Q: The target is a Dicer dsRNA-binding fold domain-containing protein from Cyanophyceae.

Target sequence: MIQTLLLTSFLFISQLPTLEPKFINLKNQLENQGFQIIIELPPKRGTYGLLREADKKIWINPVVFELHIGTQTLIHEAVHAAQVCAGKGKIKTLGLNIQPSNYARPFFMRYTDVHRQDLEREAYAVQTQPNSYELAVSLLQRYCK

Starting minibinder: SEEERRRKRAIIAIDRRVIKKQRKVIRFLRRKLRRVQGLGGDEPADPDDEWYEELIPSHDPDLLQAEITFIELNVTATKAKIRELEEQLAQ

Predicted complex (target, then binder):
């Protein structure tokens, strides 16, 4: 199982990154801000992407490239990166005045911790916009030096 | 140029395979949604169900429906990309 998963992930990753300039550009901007992008199964089961604040690591589940949602997934994590930058040691909301699409409500309403729910609401608010990539880049530029 | 047209056809072929994978995940999610709602029973198992369960472990029907909607939107977006390339090839 592990070998099959790694082989599939390697082949899939090699194809998708060369075809998505927005993914490459966003990855580079995140790396320039000190975040490490790791295209491997996240340490938390059942997630497409995961940001760990303590060491600025961002995991991207390789399956997202098979599903053609790799750029969307990285956009979501880039909003969390901006939240880390804004917090200067403790992740915080950005106070965005945009709302996520209705379908995304279960993804963030599941959290009982209001702080975590608000952080996720902001990420989905950006991710579900038509100009989500441009918004994510703008947030990184504003909140990360 | 003929090389550019060949490249566009290759992208279309890749995107069609992506749609097939997206639809397979949607079918799994719909089977799982029916199961958690007490409506499933005799639906055929897919060999990849064990893999999809690991990927999407939730039993919450609202989350399952949200996942279905999310992937359906991505199918729609991928189809739109294919149509755009097909229009360019028709010129």
């Amino acid at each position: 199982m592990i070998q099959t998963l790694l082989l599939t992930s390697f082949l899939f990753i090699s194809q998708l990154p060369t075809l998505e300039p927005k993914f490459i550009n966003l990855k580079n901007q995140l790396e320039n801000q000190g975040f490490q992008i790791i295209i491997e199964l996240p340490p938390k089961r059942g997630t497409y992407g995961l940001l760990r604040e303590a060491d600025k690591k961002i995991w991207i589940n390789p399956v997202v490239f098979e599903l053609h949602i790799g750029t969307q997934t990285l956009i979501h994590e880039a909003v969390h990166a901006a939240q880390v930058c804004a917090g200067k040691g403790k992740i915080k909301t950005l106070g965005l005045n945009i709302q996520p699409s209705n379908y995304a409500r279960p993804f963030f309403m599941r959290y009982t911790d209001v702080h975590r729910q608000d952080l996720e609401r902001e990420a989905y608010a950006v991710q579900t916009q038509p100009n989500s990539y441009e918004l994510a880049v703008s947030l990184l530029q504003r909140y990360c030096k | 140029s003929e090389e550019e047209r060949r490249r566009k056809r290759a992208i279309i072929a890749i995107d069609r395979r992506v749609i097939k994978k997206q639809r397979k995940v949607i079918r799994f999610l719909r089977r799982k949604l029916r199961r958690v709602q007490g409506l499933g029973g005799d639906e055929p198992a897919d060999p990849d169900d064990e893999w999809y369960e690991e990927l999407i472990p939730s039993h919450d029907p609202d989350l399952l429906q949200a996942e279905i909607t999310f992937i359906e939107l991505n199918v729609t977006a991928t189809k739109a990309k294919i149509r755009e390339l097909e229009e360019q090839l028709a010129q």

A: All structures and changes in binding here are computational predictions, not measurements.

Q: What happens with binder substitutions Ile14 to Tyr, Ala66 to Phe and Leu73 to Val?

A: This candidate is predicted to bind far more weakly, so the start remains the reference, the design to beat. In the binder's third helix, Ala66 rests against target Pro106 and Phe107, and Leu73 against target Tyr103. Phenylalanine may overfill alanine's space, but there is no reliable pose to check.

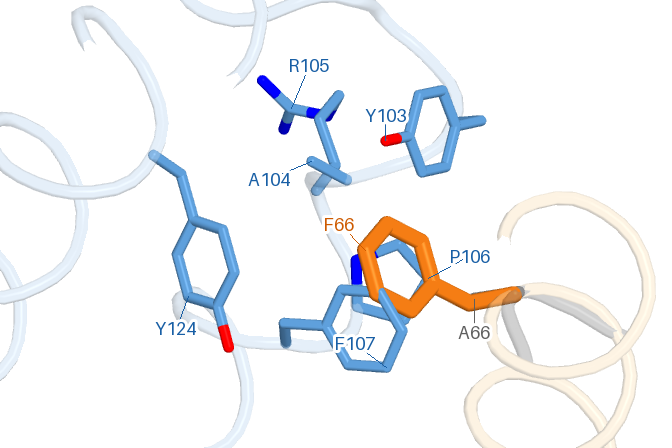
Ala66 to Phe is overlaid on the reference pose near target Pro106 and Phe107, with the old side chain gray, the new orange and target residues blue. The close-ups each come from a single predicted structure, whose polar contacts are dashed; a bond that most other predictions lack is treated as absent in the text.

Q: And Leu55 to Tyr with Asp62 to Glu?

A: The pair is predicted to be harmful. In the second helix, Tyr55 keeps leucine's contact with target Val63 and adds target Leu41, Asn61 and Pro62, while binder Glu62 only grazes target Pro106. The binder shifts, losing packing against target Leu67 and Ile69, which may outweigh the gains.

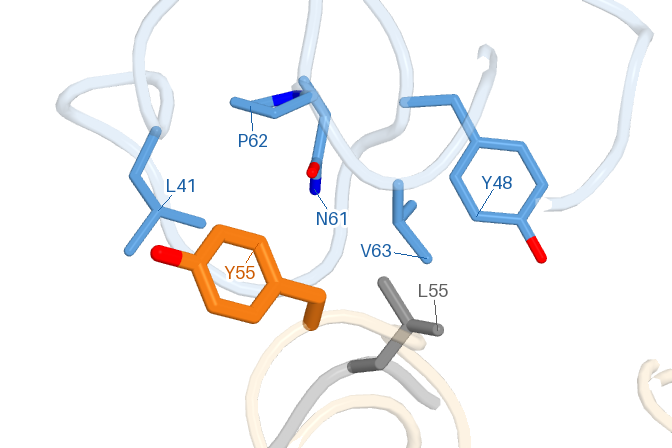
Leu55 to Tyr is shown with target Leu41, Asn61, Pro62 and Val63.

Q: What about Lys21 to Asn, Glu53 to Trp and Leu63 to Tyr?

A: The candidate is predicted to bind worse. Binder positions 21 and 53 contribute little contact either way. Tyr63 retains leucine's contacts with target Phe107 and Arg110 but loses Pro106, a possible cause.

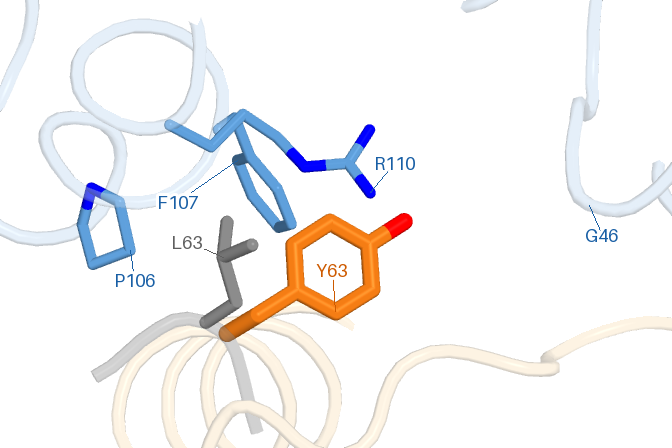
Leu63 to Tyr appears beside target Pro106, Phe107 and Arg110.

Q: How do Ile14 to Met and Glu54 to His fare?

A: They are predicted to be very harmful, leaving the binder's placement uncertain. In the reference, Ile14 has no stable partner and Glu54 only brushes target Arg45 and Gly46, so the contacts don't explain it.

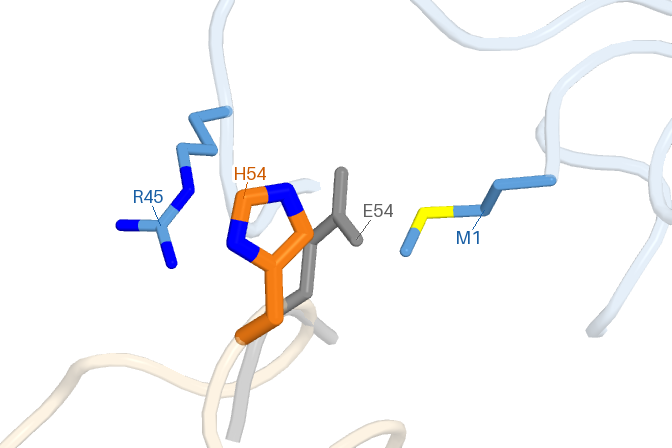
Glu54 to His is overlaid on the reference pose near target Met1 and Arg45.

Q: And Val18 to Thr, Lys21 to Ser and Asn74 to Val?

A: Much weaker binding is predicted, without a dependable pose. Binder Val18, in the first helix, lies against target His68, and binder Asn74, in the third, against target Ile69. Changing the polarity of both may disturb this patch.

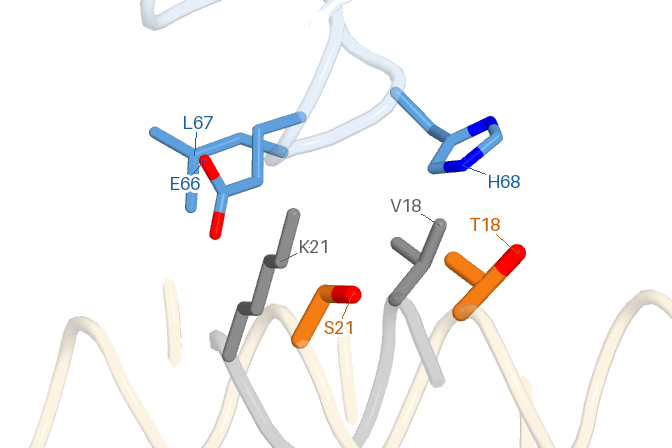
Val18 to Thr and Lys21 to Ser are shown with target Glu66, Leu67 and His68.

Q: What do Glu67 to Lys and Phe70 to Tyr do?

A: The candidate is predicted to bind far worse, and its position is unresolved. In the reference, Glu67 hydrogen-bonds to target Tyr48, while Phe70 nestles among target Tyr48, Ile69 and Tyr103. Lysine cannot accept that bond and tyrosine adds a hydroxyl to largely nonpolar surroundings; either could hurt.

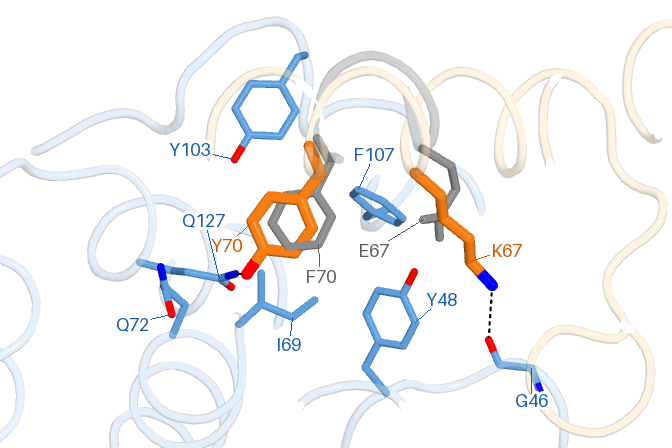
Glu67 to Lys and Phe70 to Tyr appear with target Tyr48, Ile69, Tyr103 and Phe107.

Q: What about Gln22 to Leu with Glu67 to Trp?

A: This candidate is predicted to bind far more tightly and becomes the reference. As the pose shifts, binder position 22 trades a hydrogen bond to target Leu67's backbone for packing against target His68. Binder Trp67 loses the hydrogen bond to target Tyr48, but covers target Leu67 and Ile69 as well as Tyr48 and Phe107. Filling that hydrophobic patch plausibly helps, though neither substitution is tested alone.

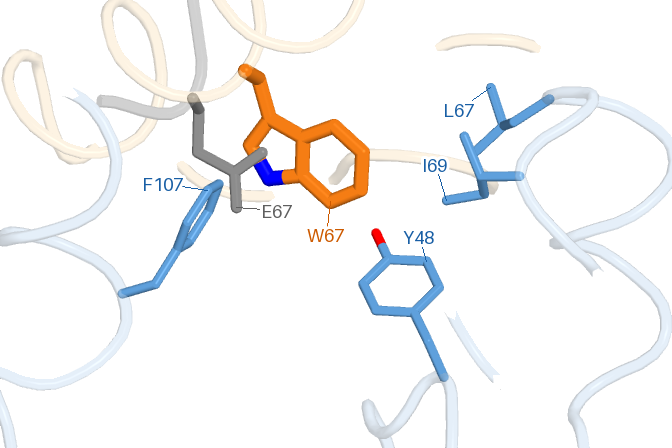
Glu67 to Trp is shown among target Tyr48, Leu67, Ile69 and Phe107.

Q: From there, what about Trp51 to Leu, Trp67 to Glu and Lys81 to Glu?

A: Together they are predicted to be very harmful, and no trustworthy pose emerges. The binder loses the Trp51 ring from target Glu66 and the Trp67 ring from the hydrophobic patch, either of which may matter. Its Lys81 has no steady contact to lose.

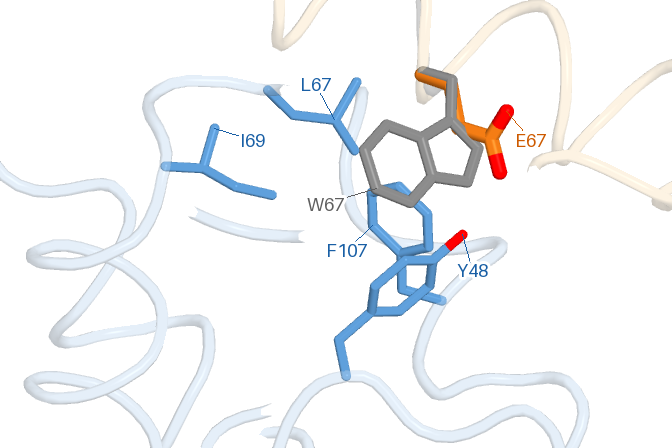
Trp67 to Glu is overlaid on the reference pose among target Tyr48, Leu67, Ile69 and Phe107.

Q: And Val18 to Tyr, Pro57 to Phe and Leu63 to Val?

A: The candidate is predicted to bind much more weakly, with no clear placement. Tyrosine might crowd target His68, removing proline might loosen a binder loop, and valine shortens the side chain facing target Pro106 and Phe107. Their effects can't be separated.

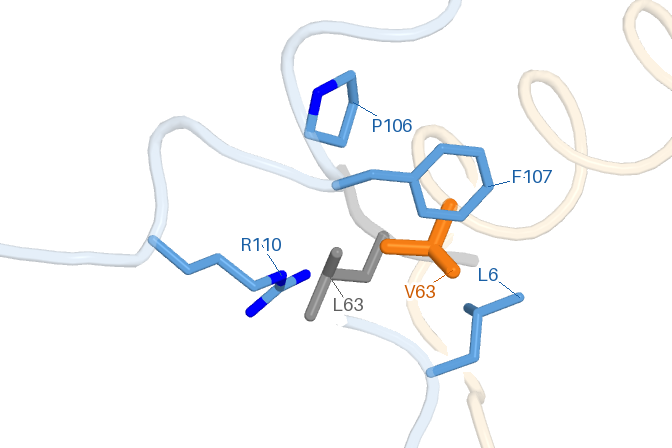
Leu63 to Val appears near target Pro106, Phe107 and Arg110.

Q: How about Thr69 to Ile and Asn74 to Tyr?

A: Far worse binding is predicted. In the reference, Thr69 touches target Tyr103 and Asn74 hydrogen-bonds to target Gln72. A bulky ring may not fit in the small amide's place, though the new pose is too uncertain to tell.

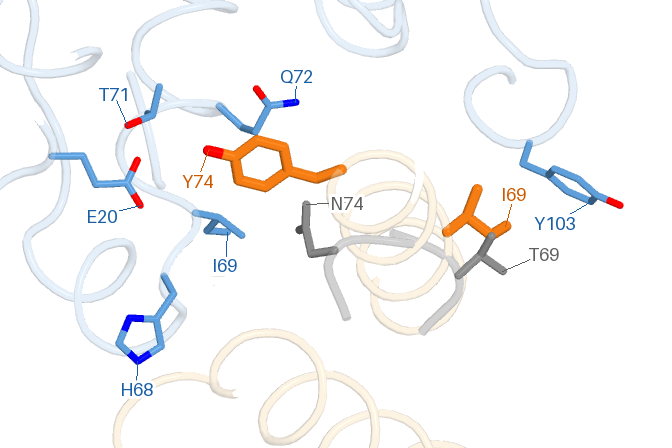
Thr69 to Ile and Asn74 to Tyr are shown with target His68, Ile69, Gln72 and Tyr103.

Q: What comes of Val25 to Leu, Ala66 to Gly and Asn74 to Ile?

A: These are predicted to be very harmful. In a shifted pose, binder Leu25 scarcely reaches target Leu67, and glycine gives up alanine's packing against target Pro106 and Phe107. Binder Ile74 meets target His68 and Ile69 but cannot hydrogen-bond to Gln72. These losses probably add up.

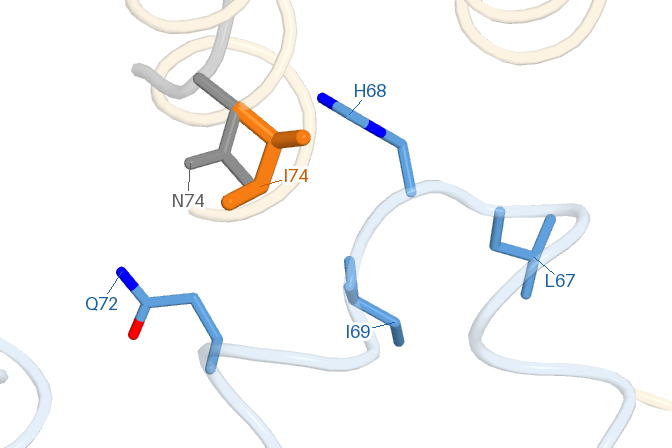
Asn74 to Ile appears beside target His68, Ile69 and Gln72.

Q: And Leu73 to Lys with Asn74 to Thr?

A: This candidate is predicted to bind more weakly. Binder Lys73 still leans on target Tyr103, but threonine exchanges the bond to target Gln72 for contact with His68. Binder Val25 and Leu55 also slip off target Leu67 as binder Leu22 moves onto it, perhaps a poor trade.

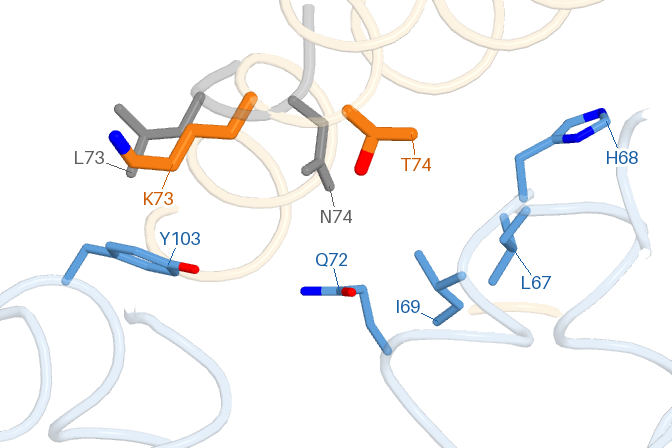
Leu73 to Lys and Asn74 to Thr are shown with target His68, Gln72 and Tyr103.

Q: What about Glu54 to Leu, Leu55 to Phe and Leu73 to Gln?

A: The candidate is predicted to bind much worse. Binder position 54 stays without a partner, and Gln73 adds a hydrogen bond to target Tyr103. Binder Phe55 keeps target Tyr48 and Val63 but loses Leu67. Such modest changes don't explain so large a drop.

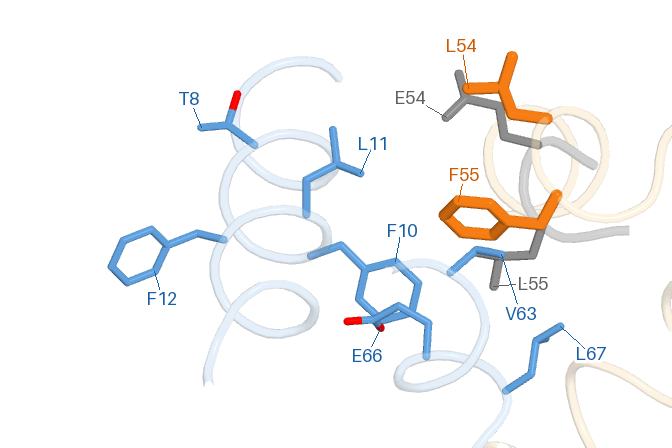
Glu54 to Leu and Leu55 to Phe appear with target Val63, Glu66 and Leu67.

Q: And Glu50 to His, Trp51 to Leu and Leu63 to Asp?

A: They are predicted to be very harmful, yielding no credible pose. Binder Glu50 has no regular partner, but the Trp51 ring again leaves target Glu66. Aspartate would also put a charge against nonpolar target Pro106 and Phe107, which is probably costly.

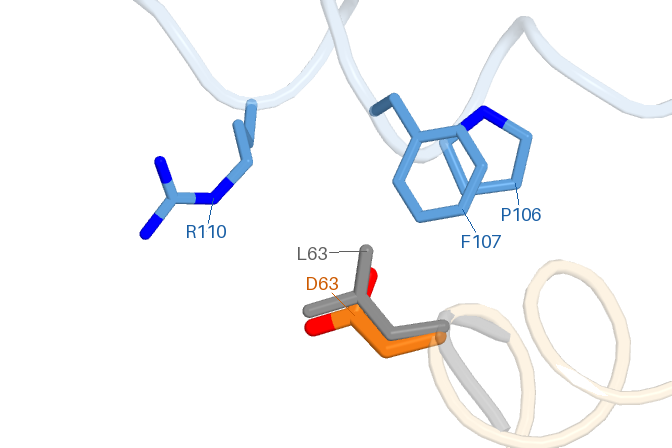
Leu63 to Asp is overlaid on the reference pose near target Pro106, Phe107 and Arg110.

Q: How do Asp15 to Leu, Leu63 to Val and Lys81 to Glu fare?

A: This candidate is predicted to bind better, and all three carry into the new reference. Binder positions 15 and 81, previously unengaged, both meet target His68, with glutamate hydrogen-bonding to it. Binder Val63 preserves the contacts with target Pro106 and Phe107. The pose shifts, bringing binder Ile11 and Ile14 onto target Leu19 while shedding some contact with target Glu66 and Leu67. Enclosing the histidine and extending the interface may explain the gain.

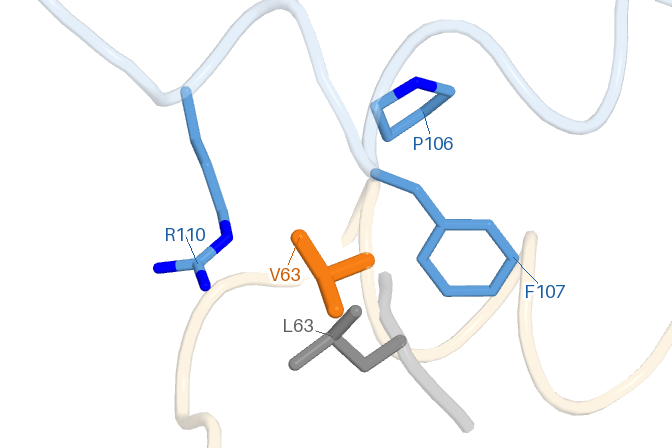
Leu63 to Val is shown beside target Pro106, Phe107 and Arg110.

Q: What about Glu50 to Gln, Leu55 to Arg and Glu81 to Ile?

A: Far weaker binding is predicted, with no settled pose. Binder Glu50 only skims target Met1, so the others are likelier causes. Arginine brings charge where leucine rests on target Tyr48 and Val63, and isoleucine cannot hydrogen-bond to target His68.

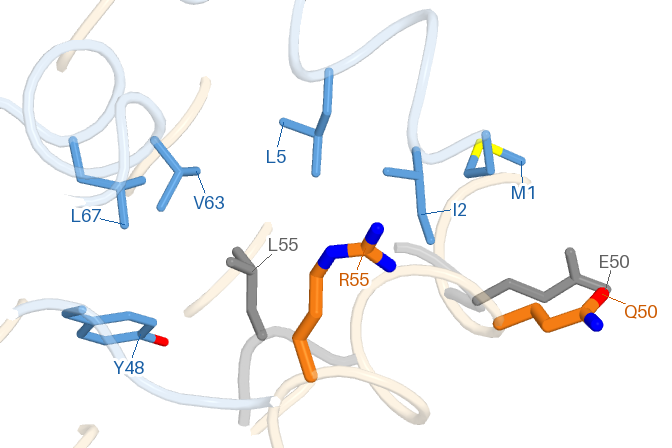
Glu50 to Gln and Leu55 to Arg are overlaid on the reference pose near target Met1, Tyr48 and Val63.

Q: And Ile14 to Val, Asp48 to Asn and Phe70 to Met?

A: The combination is predicted to be harmful. Binder Val14 keeps target Leu19 but loses Phe12, and binder Met70 keeps target Tyr103 but loses Ile69 and Gln72. Binder position 48 makes no steady contact either way, so reduced packing seems the likely cost.

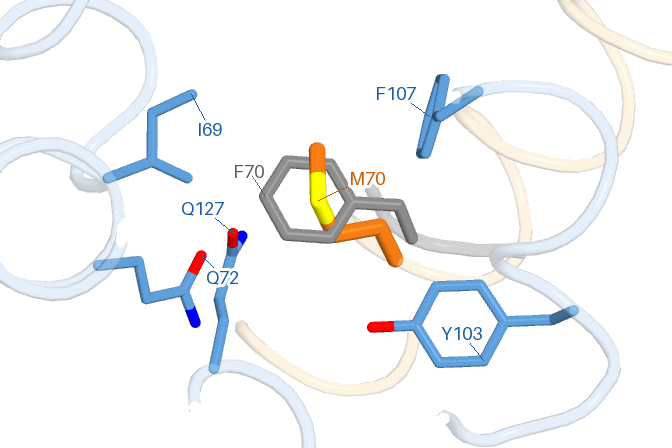
Phe70 to Met appears with target Ile69, Gln72 and Tyr103.

Q: What happens with Leu22 to Gln, Trp67 to Glu and Ile71 to Phe?

A: The candidate is predicted to bind more tightly and becomes the reference. Binder Gln22 and Glu67 restore their hydrogen bonds to the target's Leu67 backbone and Tyr48. Unlike isoleucine, Phe71 reaches from the third helix to target Tyr48, Leu67 and Ile69. It appears to take over tryptophan's hydrophobic role, allowing both ring packing and polar bonds.

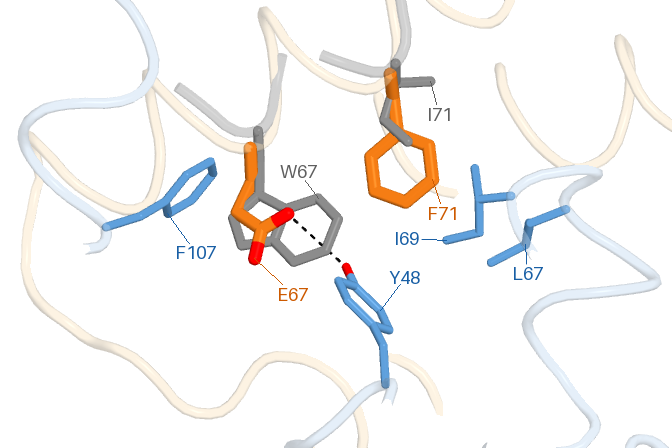
Trp67 to Glu and Ile71 to Phe are shown among target Tyr48, Leu67, Ile69 and Phe107.

Q: Which design ranks highest overall?

A: That last candidate: SEEERRRKRAIIAILRRVIKKQRKVIRFLRRKLRRVQGLGGDEPADPDDEWYEELIPSHDPDVLQAEITFFELNVTATKAEIRELEEQLAQ

It is predicted to bind far better than the start, with a confidently modelled interface. It carries Asp15 to Leu, Leu63 to Val, Ile71 to Phe and Lys81 to Glu.

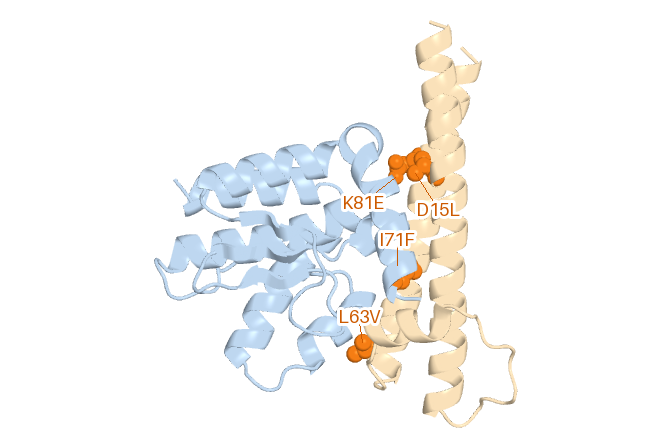
The final complex shows the target in pale blue and the binder in pale orange, with side chains that differ from the start as orange spheres.

Q: What does this target want from a binder?

A: The predictions favor an aromatic ring against target Tyr48, Leu67 and Ile69, best supplied by binder Phe71 alongside Phe70, with Gln22 and Glu67 providing hydrogen bonds. Around target His68, they favor the binder's nonpolar Leu15 and Val18 plus hydrogen-bonding Glu81. Compact binder Val63 and Ala66 suit target Pro106 and Phe107. Binder Leu55 suits target Val63, binder Ile14 covers target Phe12 and Leu19, and binder Asn74 offers a small amide to target Gln72.

They argue against charge at binder positions 55 and 63, lysine at 67, rings at 18, 55 and 66, and replacing Trp51, Phe70 or Asn74. Every candidate combines substitutions, so these preferences for individual positions remain inferences.